Designing a minibinder against a Bacillota prohead protease

Target sequence: MINKLVIDTLKPLGIPVGFQKYSGSDTTYITFHEYLQSGEEFEEDEEAFTGHYVQVDIWSKADYTTLASNIKALLIAAGFQRLNEADFYEPDTGLYHKGLKFYYLESKEVD

Starting binder sequence: QEDAEALNQILEIFQNIIIRLQRVVEDALKGNPDDPEGGMEGLFEAVQDLMKRVDELAEEHDEDSDIIKVLKKQMKKQMERYFKIFKKIAKQ

The two are predicted to dock like this:
Amino acid sequence: MINKLVIDTLKPLGIPVGFQKYSGSDTTYITFHEYLQSGEEFEEDEEAFTGHYVQVDIWSKADYTTLASNIKALLIAAGFQRLNEADFYEPDTGLYHKGLKFYYLESKEVD
Amino acid sequence: QEDAEALNQILEIFQNIIIRLQRVVEDALKGNPDDPEGGMEGLFEAVQDLMKRVDELAEEHDEDSDIIKVLKKQMKKQMERYFKIFKKIAKQ
């Protein structure tokens, strides 16, 4: 559920989005993965609410300031809470890398 | 430049809305369903006031883009979603 939600939410950007990895040739792309998942409440040994911690990564040789803002806008409007972000440069690949961390509360009955 | 500033202010309002909705729900999950400023219905009214502020910012900066309209519609859906979640917790 969470993986499809992220992909569908970011689809309007028109930029490749890959779960965990990207195997294409584009010089700007997005990857994402869930780095922590928590159960918030259980009923009859079933998880009723799940907290999803998702990292969304921008990889680009160019400036990604506008892309980062658009990613945040789309995910926040879809119900994600932005937790933090960090910028890195990957000398091995020559790519700039921005990591964005989000939280999403999933409800089994409502969602 | 002014359009970018307006969008950033609108995003901060949206983030504030999501944080407050999630906090009320998470507090309810921990057995603290009320907050000092009222319950989910009071929060819903405050969120509607924040959405009105989004409209004002869009008008002040002549920002009537399709993206703002889509984002507002999605935020209204999220408000309804969190209200449903809270109601289910309160009945348990």

The target is a prohead protease from Bacillota, possibly a single domain of it, and the binder has 92 residues. The site includes a target helix carrying A73, A77 and A78, the turn at G79, strands carrying F49, Q81, R82 and Y103 to S107, and a loop from E109 to D111. The binder meets it with helices 1 and 3.

All structures and binding outcomes here are computed predictions, with no experimental measurement behind them. Each step makes replacements in the binder and is compared with the working design, the best one so far.

The first step combines Q15M and Q78R. Binder Q15 lies against target R82 and hydrogen bonds to its backbone, while Q78 does the same with target A78 and also touches G79. Predicted affinity falls sharply, and the variant has no reliable placement on the target. Methionine cannot reproduce the glutamine's hydrogen bond and arginine may be too long for the turn, but either could be responsible.

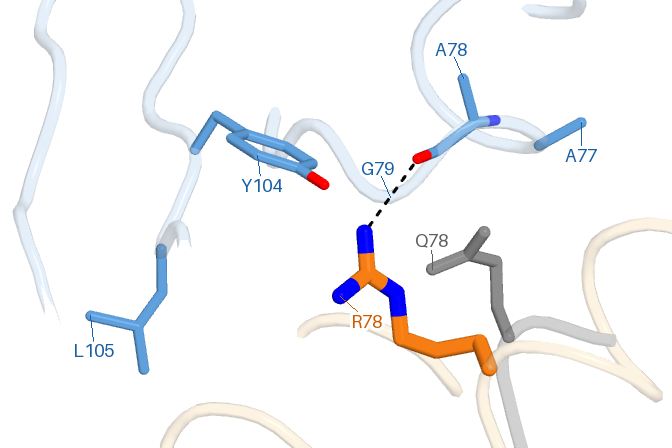
Q78R near target A77, A78, G79, Y104 and L105, with the old side chain gray, the new one orange and target residues blue, as in all close-ups. Here and below, any dashes link polar atoms that lie close in one sampled model; the description keeps to bonds found in a majority of the models.

Next come V25L and Q74L. Binder V25 touches target L105, and Q74 rests on target A77. Predicted affinity rises, and this becomes the working design. Binder L25 now reaches target F49 as well as L105, and binder L74 keeps the contact with A77. Both leucines plausibly suit these nonpolar surfaces, though their contributions cannot be separated.

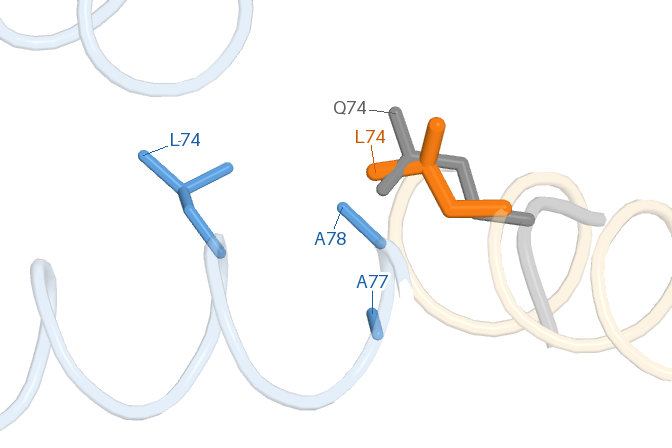
Q74L beside target L74, A77 and A78.

L29S and I85T each swap a hydrophobic residue for a small polar one. Binder L29 contacts target F42 and F49, and I85 contacts target F49, S107 and V110. The pair is predicted to improve binding and is kept. The binder shifts, leaving S29 just grazing F49, while T85 lies against target E109 and V110 and hydrogen bonds to the E109 backbone. Threonine may suit this partly polar loop, but the gain could also come from S29 or the new position.

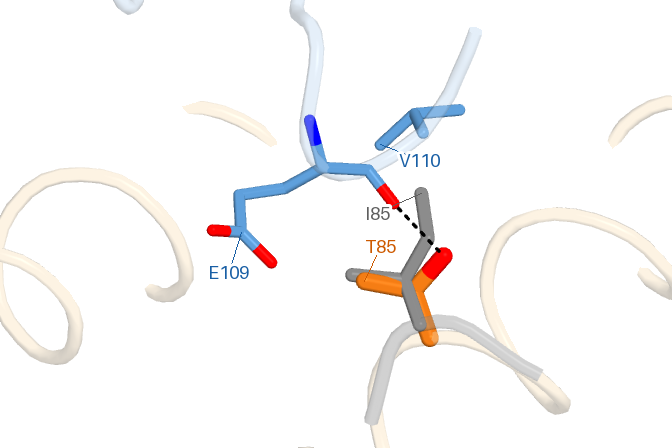
I85T beside target E109 and V110, with the old binder laid onto the new pose.

The next step pairs E12L with Y82H. Binder E12 forms a salt bridge with target R82, and binder Y82 leans on target V110. Predicted affinity is much lower, and no dependable bound arrangement emerges. Leucine cannot keep the charge pairing and histidine offers a smaller ring, so both are possible causes.

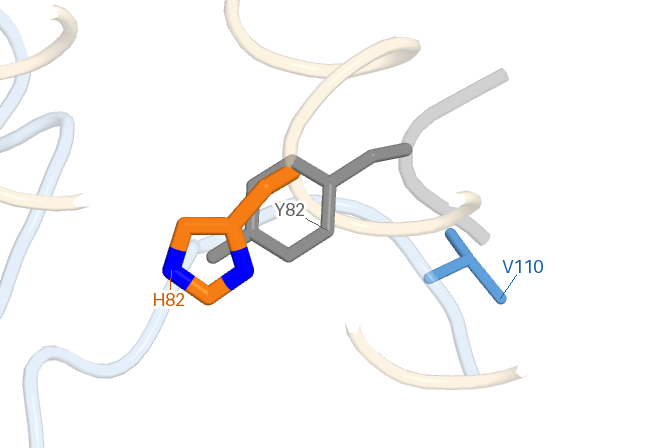
Y82H beside target V110.

L71F and R81Q both alter helix 3. Binder L71 sits on target A73 and L74, while R81 touches target V110 and forms a salt bridge with D111. Predicted affinity drops steeply, and the binder's position becomes uncertain. The ring may crowd the target helix, and neutral glutamine gives up the attraction to D111.

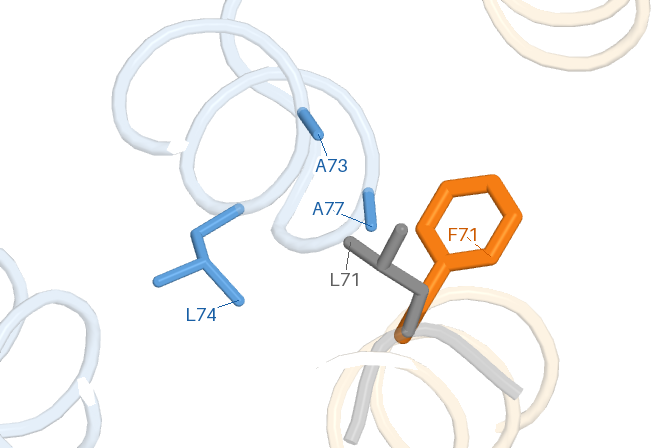
L71F beside target A73, L74 and A77.

On helix 1, Q15K is combined with E26F. Binder Q15 touches target Q81 and hydrogen bonds to the backbone of target R82, and E26 lies against target F49. The replacements are predicted to impair binding severely, with no convincing complex. Lysine lacks glutamine's amide and brings positive charge near a target arginine, although the bulk of binder F26 could matter too.

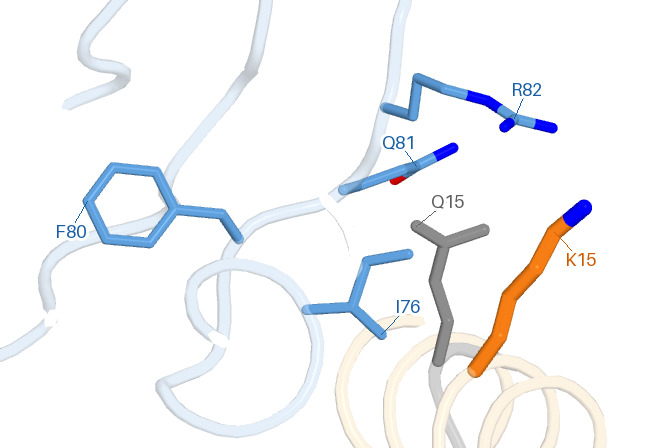
Q15K beside target I76, F80, Q81 and R82.

L11F and Q15V follow. Binder L11 nestles against target A73 and I76, and Q15 has the same contacts with target Q81 and R82. Predicted affinity is far lower, and the binder finds no trustworthy position. Valine has no side-chain hydrogen bond to offer, and phenylalanine may fit the target helix less well than leucine.

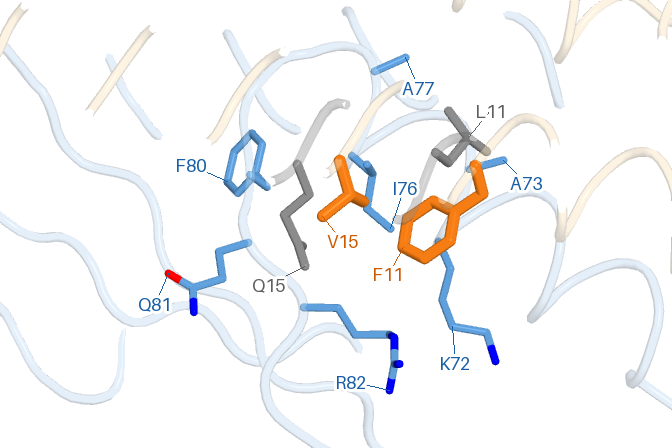
L11F and Q15V near target A73, I76, Q81 and R82, with the variant laid onto the earlier design's pose.

F14H is made alone, at a binder residue whose ring rests on target A77. Predicted affinity falls a long way. Histidine touches target I76 and A77 and hydrogen bonds to their backbones, but the binder shifts, Q15 loses its hold on target Q81 and R82, and E26 leaves target F49. New hydrogen bonds need not be a net gain: here they seem not to repay the contacts lost elsewhere.

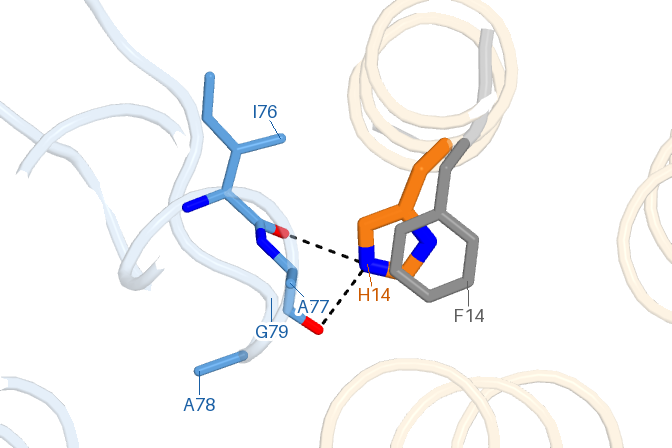
F14H beside target I76, A77, A78 and G79.

E12R and S29D both change the binder's charge. E12 is paired with target R82, and S29 only brushes target F49. Predicted affinity is lower, so the working design stands. Binder R12 makes no lasting contact, D29 settles against F49, and T85 loses its contact and hydrogen bond with target E109. Turning a salt bridge into a meeting of like charges is a plausible cause, though it is not isolated.

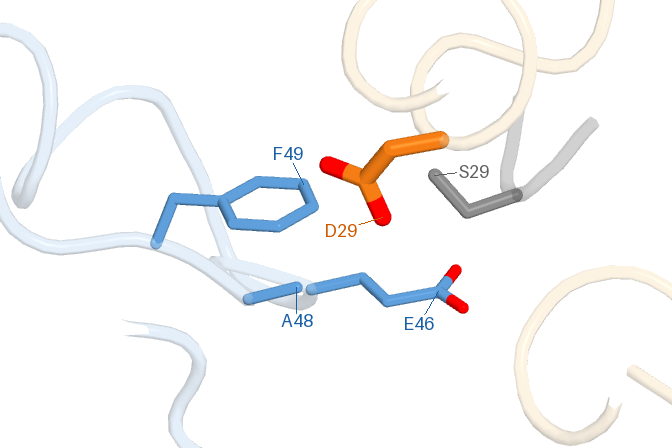
S29D near target E46, A48 and F49.

T85R replaces the binder threonine that touches target E109 and V110 and hydrogen bonds to the E109 backbone. It is predicted to impair binding greatly, and no well-defined complex results. Arginine might seem a natural partner for a glutamate, but this position has so far held compact, branched residues and may lack room for a long one.

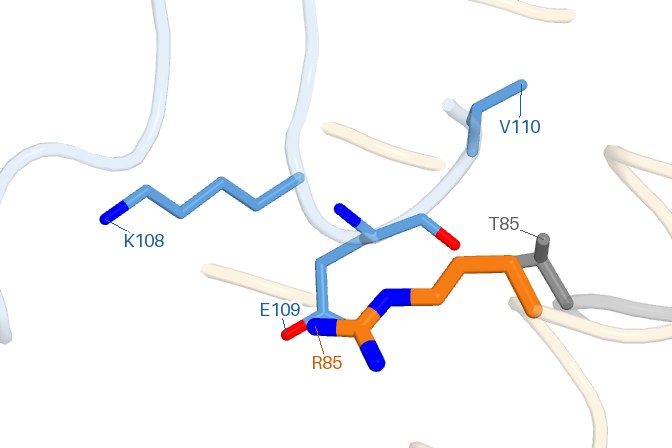
T85R near target K108, E109 and V110, with the variant laid onto the earlier design's pose.

Q22P comes with R81E. Binder Q22 touches target L105, and R81 contacts target V110 and pairs with D111. Predicted affinity plunges, leaving the binder without a credible placement. Each replacement has a likely cost, since proline disrupts a helix and glutamate would repel D111.

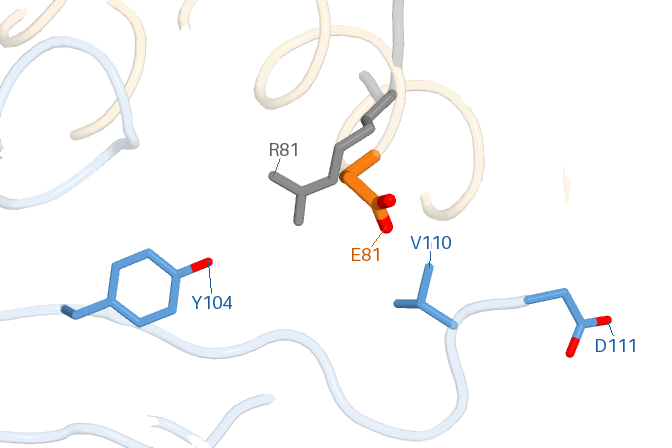
R81E near target Y104, V110 and D111.

Y82G and T85Q both face the target's loop, where binder Y82 touches V110 and T85 contacts V110 and E109, hydrogen bonding to the latter's backbone. Predicted affinity is much lower, and the bound arrangement is unresolved. Glycine removes a side chain and tends to loosen helices, while glutamine may, like arginine, be too long for position 85.

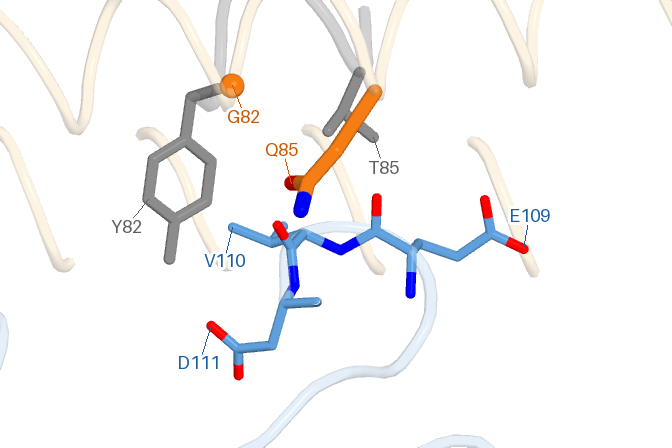
Y82G and T85Q near target E109, V110 and D111, with the variant laid onto the earlier design's pose.

R81M, on its own, changes the binder arginine that lies against target V110 and pairs with D111. Predicted affinity falls heavily, again without a reliable complex. Methionine keeps a long, flexible chain but has no charge, which points to the salt bridge as the important feature. The glutamine and glutamate variants fit that reading.

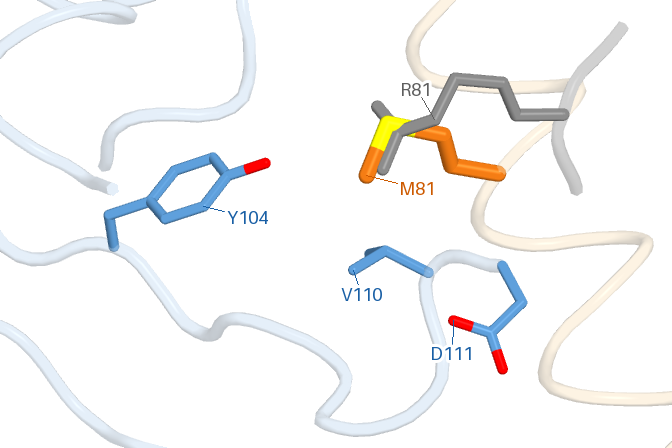
R81M near target Y104, V110 and D111.

L71W puts a large ring where binder L71 meets target A73 and L74. The replacement is predicted to impair binding badly, and the binder cannot be placed with confidence. Together with the earlier step containing L71F, this suggests a snug space that takes leucine but not an aromatic ring.

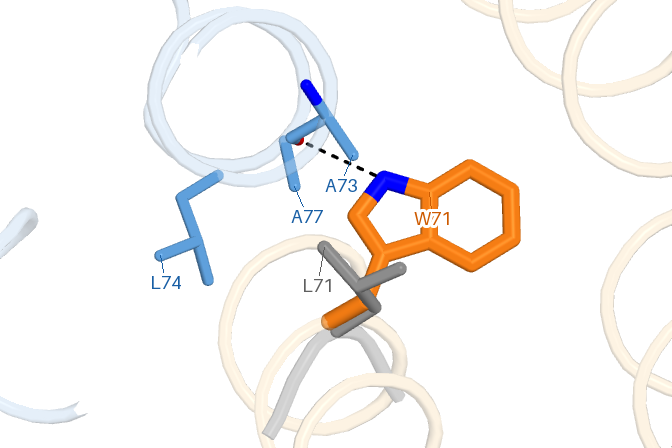
L71W beside target A73, L74 and A77.

Y82R replaces the binder tyrosine resting on target V110. Predicted affinity rises, and the variant becomes the working design. Binder R82 hydrogen bonds to the backbone of target L105. Elsewhere, I18 regains contact with target G79 and K88 with target E109, though T85 loses its hydrogen bond to E109. Arginine probably reaches a backbone partner that tyrosine does not use and that histidine and glycine are too short for.

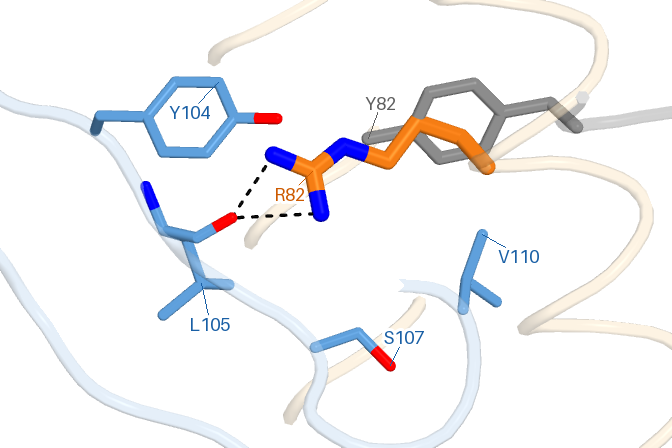
Y82R near target Y104, L105, S107 and V110.

I18K and Q22A sit one turn apart on helix 1, where I18 covers target G79 and Q22 touches target L105. Predicted affinity is far lower, with no dependable pose. Lysine may bury a charge against the glycine, and alanine may be too short to reach L105.

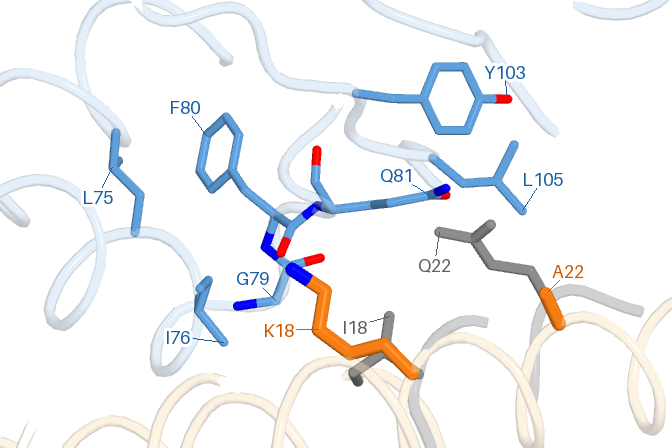
I18K and Q22A near target G79, Q81, Y103 and L105, with the variant laid onto the earlier design's pose.

I89A trims a binder residue that makes only glancing contact with target F49. Predicted affinity drops sharply. The alanine has no persistent target contact, and other contacts go too: binder I18 with target G79, binder L74 with target A78, and the hydrogen bond from binder R82 to target L105. The small local contact does not explain so large a loss, so I89 may help support the binder's own fold.

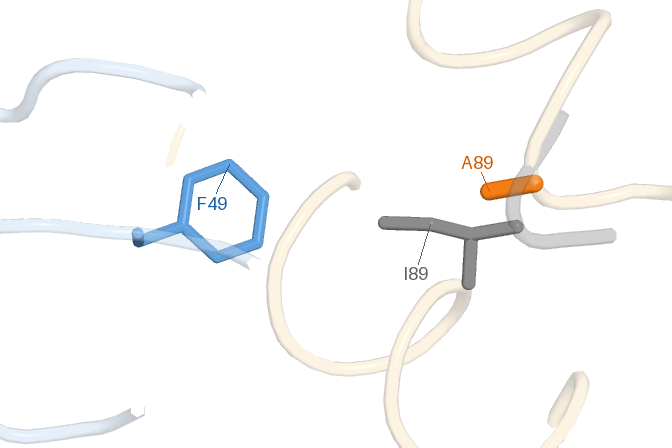
I89A near target F49.

Q15I is made alone. Binder Q15 now touches target I76 and Q81 and still hydrogen bonds to the backbone of target R82. Predicted affinity falls steeply, and no convincing complex forms. This isolates position 15 and agrees with the steps containing methionine, lysine and valine there, suggesting that glutamine's amide and reach are what the backbone needs.

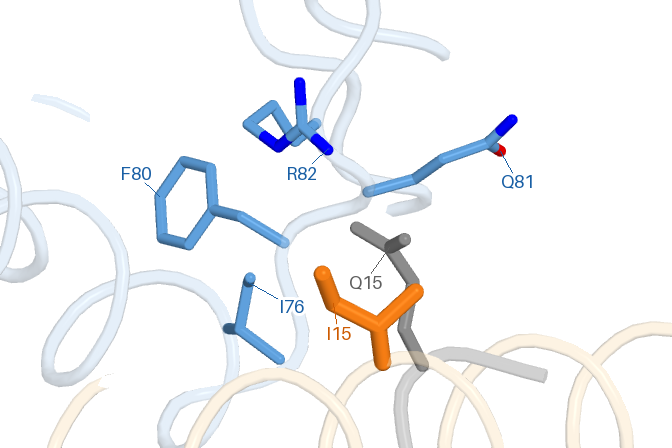
Q15I near target I76, F80, Q81 and R82, with the variant laid onto the earlier design's pose.

I18V is paired with I67F. Binder I18 covers target G79, and I67 touches target L74. Predicted affinity is higher, and both replacements are kept. Binder V18 still covers G79, while F67 spreads across target N70, A73 and L74. The broader coverage is a plausible source of the gain, but valine may contribute as well.

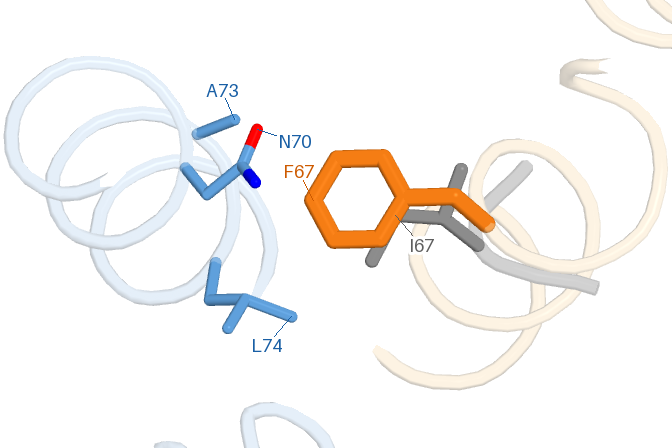
I67F beside target N70, A73 and L74.

This variant is the best overall, carrying I18V, V25L, L29S, I67F, Q74L, Y82R and I85T. Its predicted affinity is far higher than the starting design's, and its interface is modelled with confidence.

Final binder sequence: QEDAEALNQILEIFQNIVIRLQRVLEDASKGNPDDPEGGMEGLFEAVQDLMKRVDELAEEHDEDSDFIKVLKKLMKKQMERRFKTFKKIAKQ

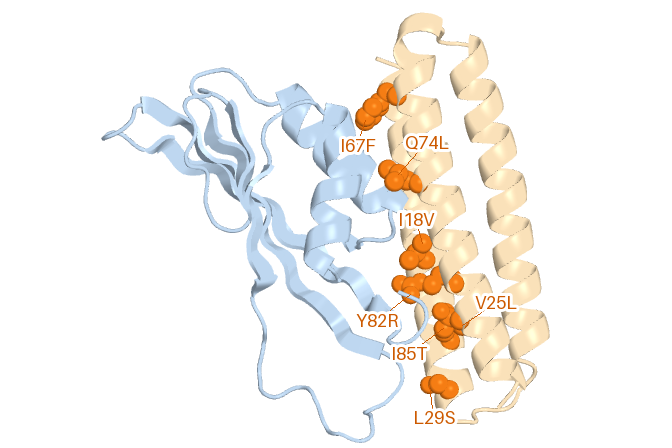
The whole final complex, with the target pale blue, the binder pale orange and side chains that differ from the start as orange spheres.

The predictions favor a binder that covers the target helix and turn, from N70 to G79, with well-fitted nonpolar side chains: binder L11, F14, V18, F67, L71, L74 and M75. A ring is accommodated at 67, whereas 71 appears to need something leucine-sized and 14 does better with phenylalanine than histidine. On the strands, binder L25 covers target F49 and Q22 meets target L105.

Around that surface, the predictions favor specific polar partners. Binder Q15 hydrogen bonds to the backbone of target R82, and Q78 to target Y104. In the final complex, binder R81 and R82 both pair with target D111, with binder R82 also bonding to the L105 backbone. Compact T85 hydrogen bonds to target S107, and K88 pairs with target E109.

The clearest things to avoid, each predicted to be costly on its own, are a hydrophobic residue in place of Q15, loss of the charge at 81, histidine at 14, tryptophan at 71, arginine at 85 and alanine at 89. Reversing the charge at 12, lysine at 18 and proline at 22 also look unfavorable, though they appear only alongside other replacements.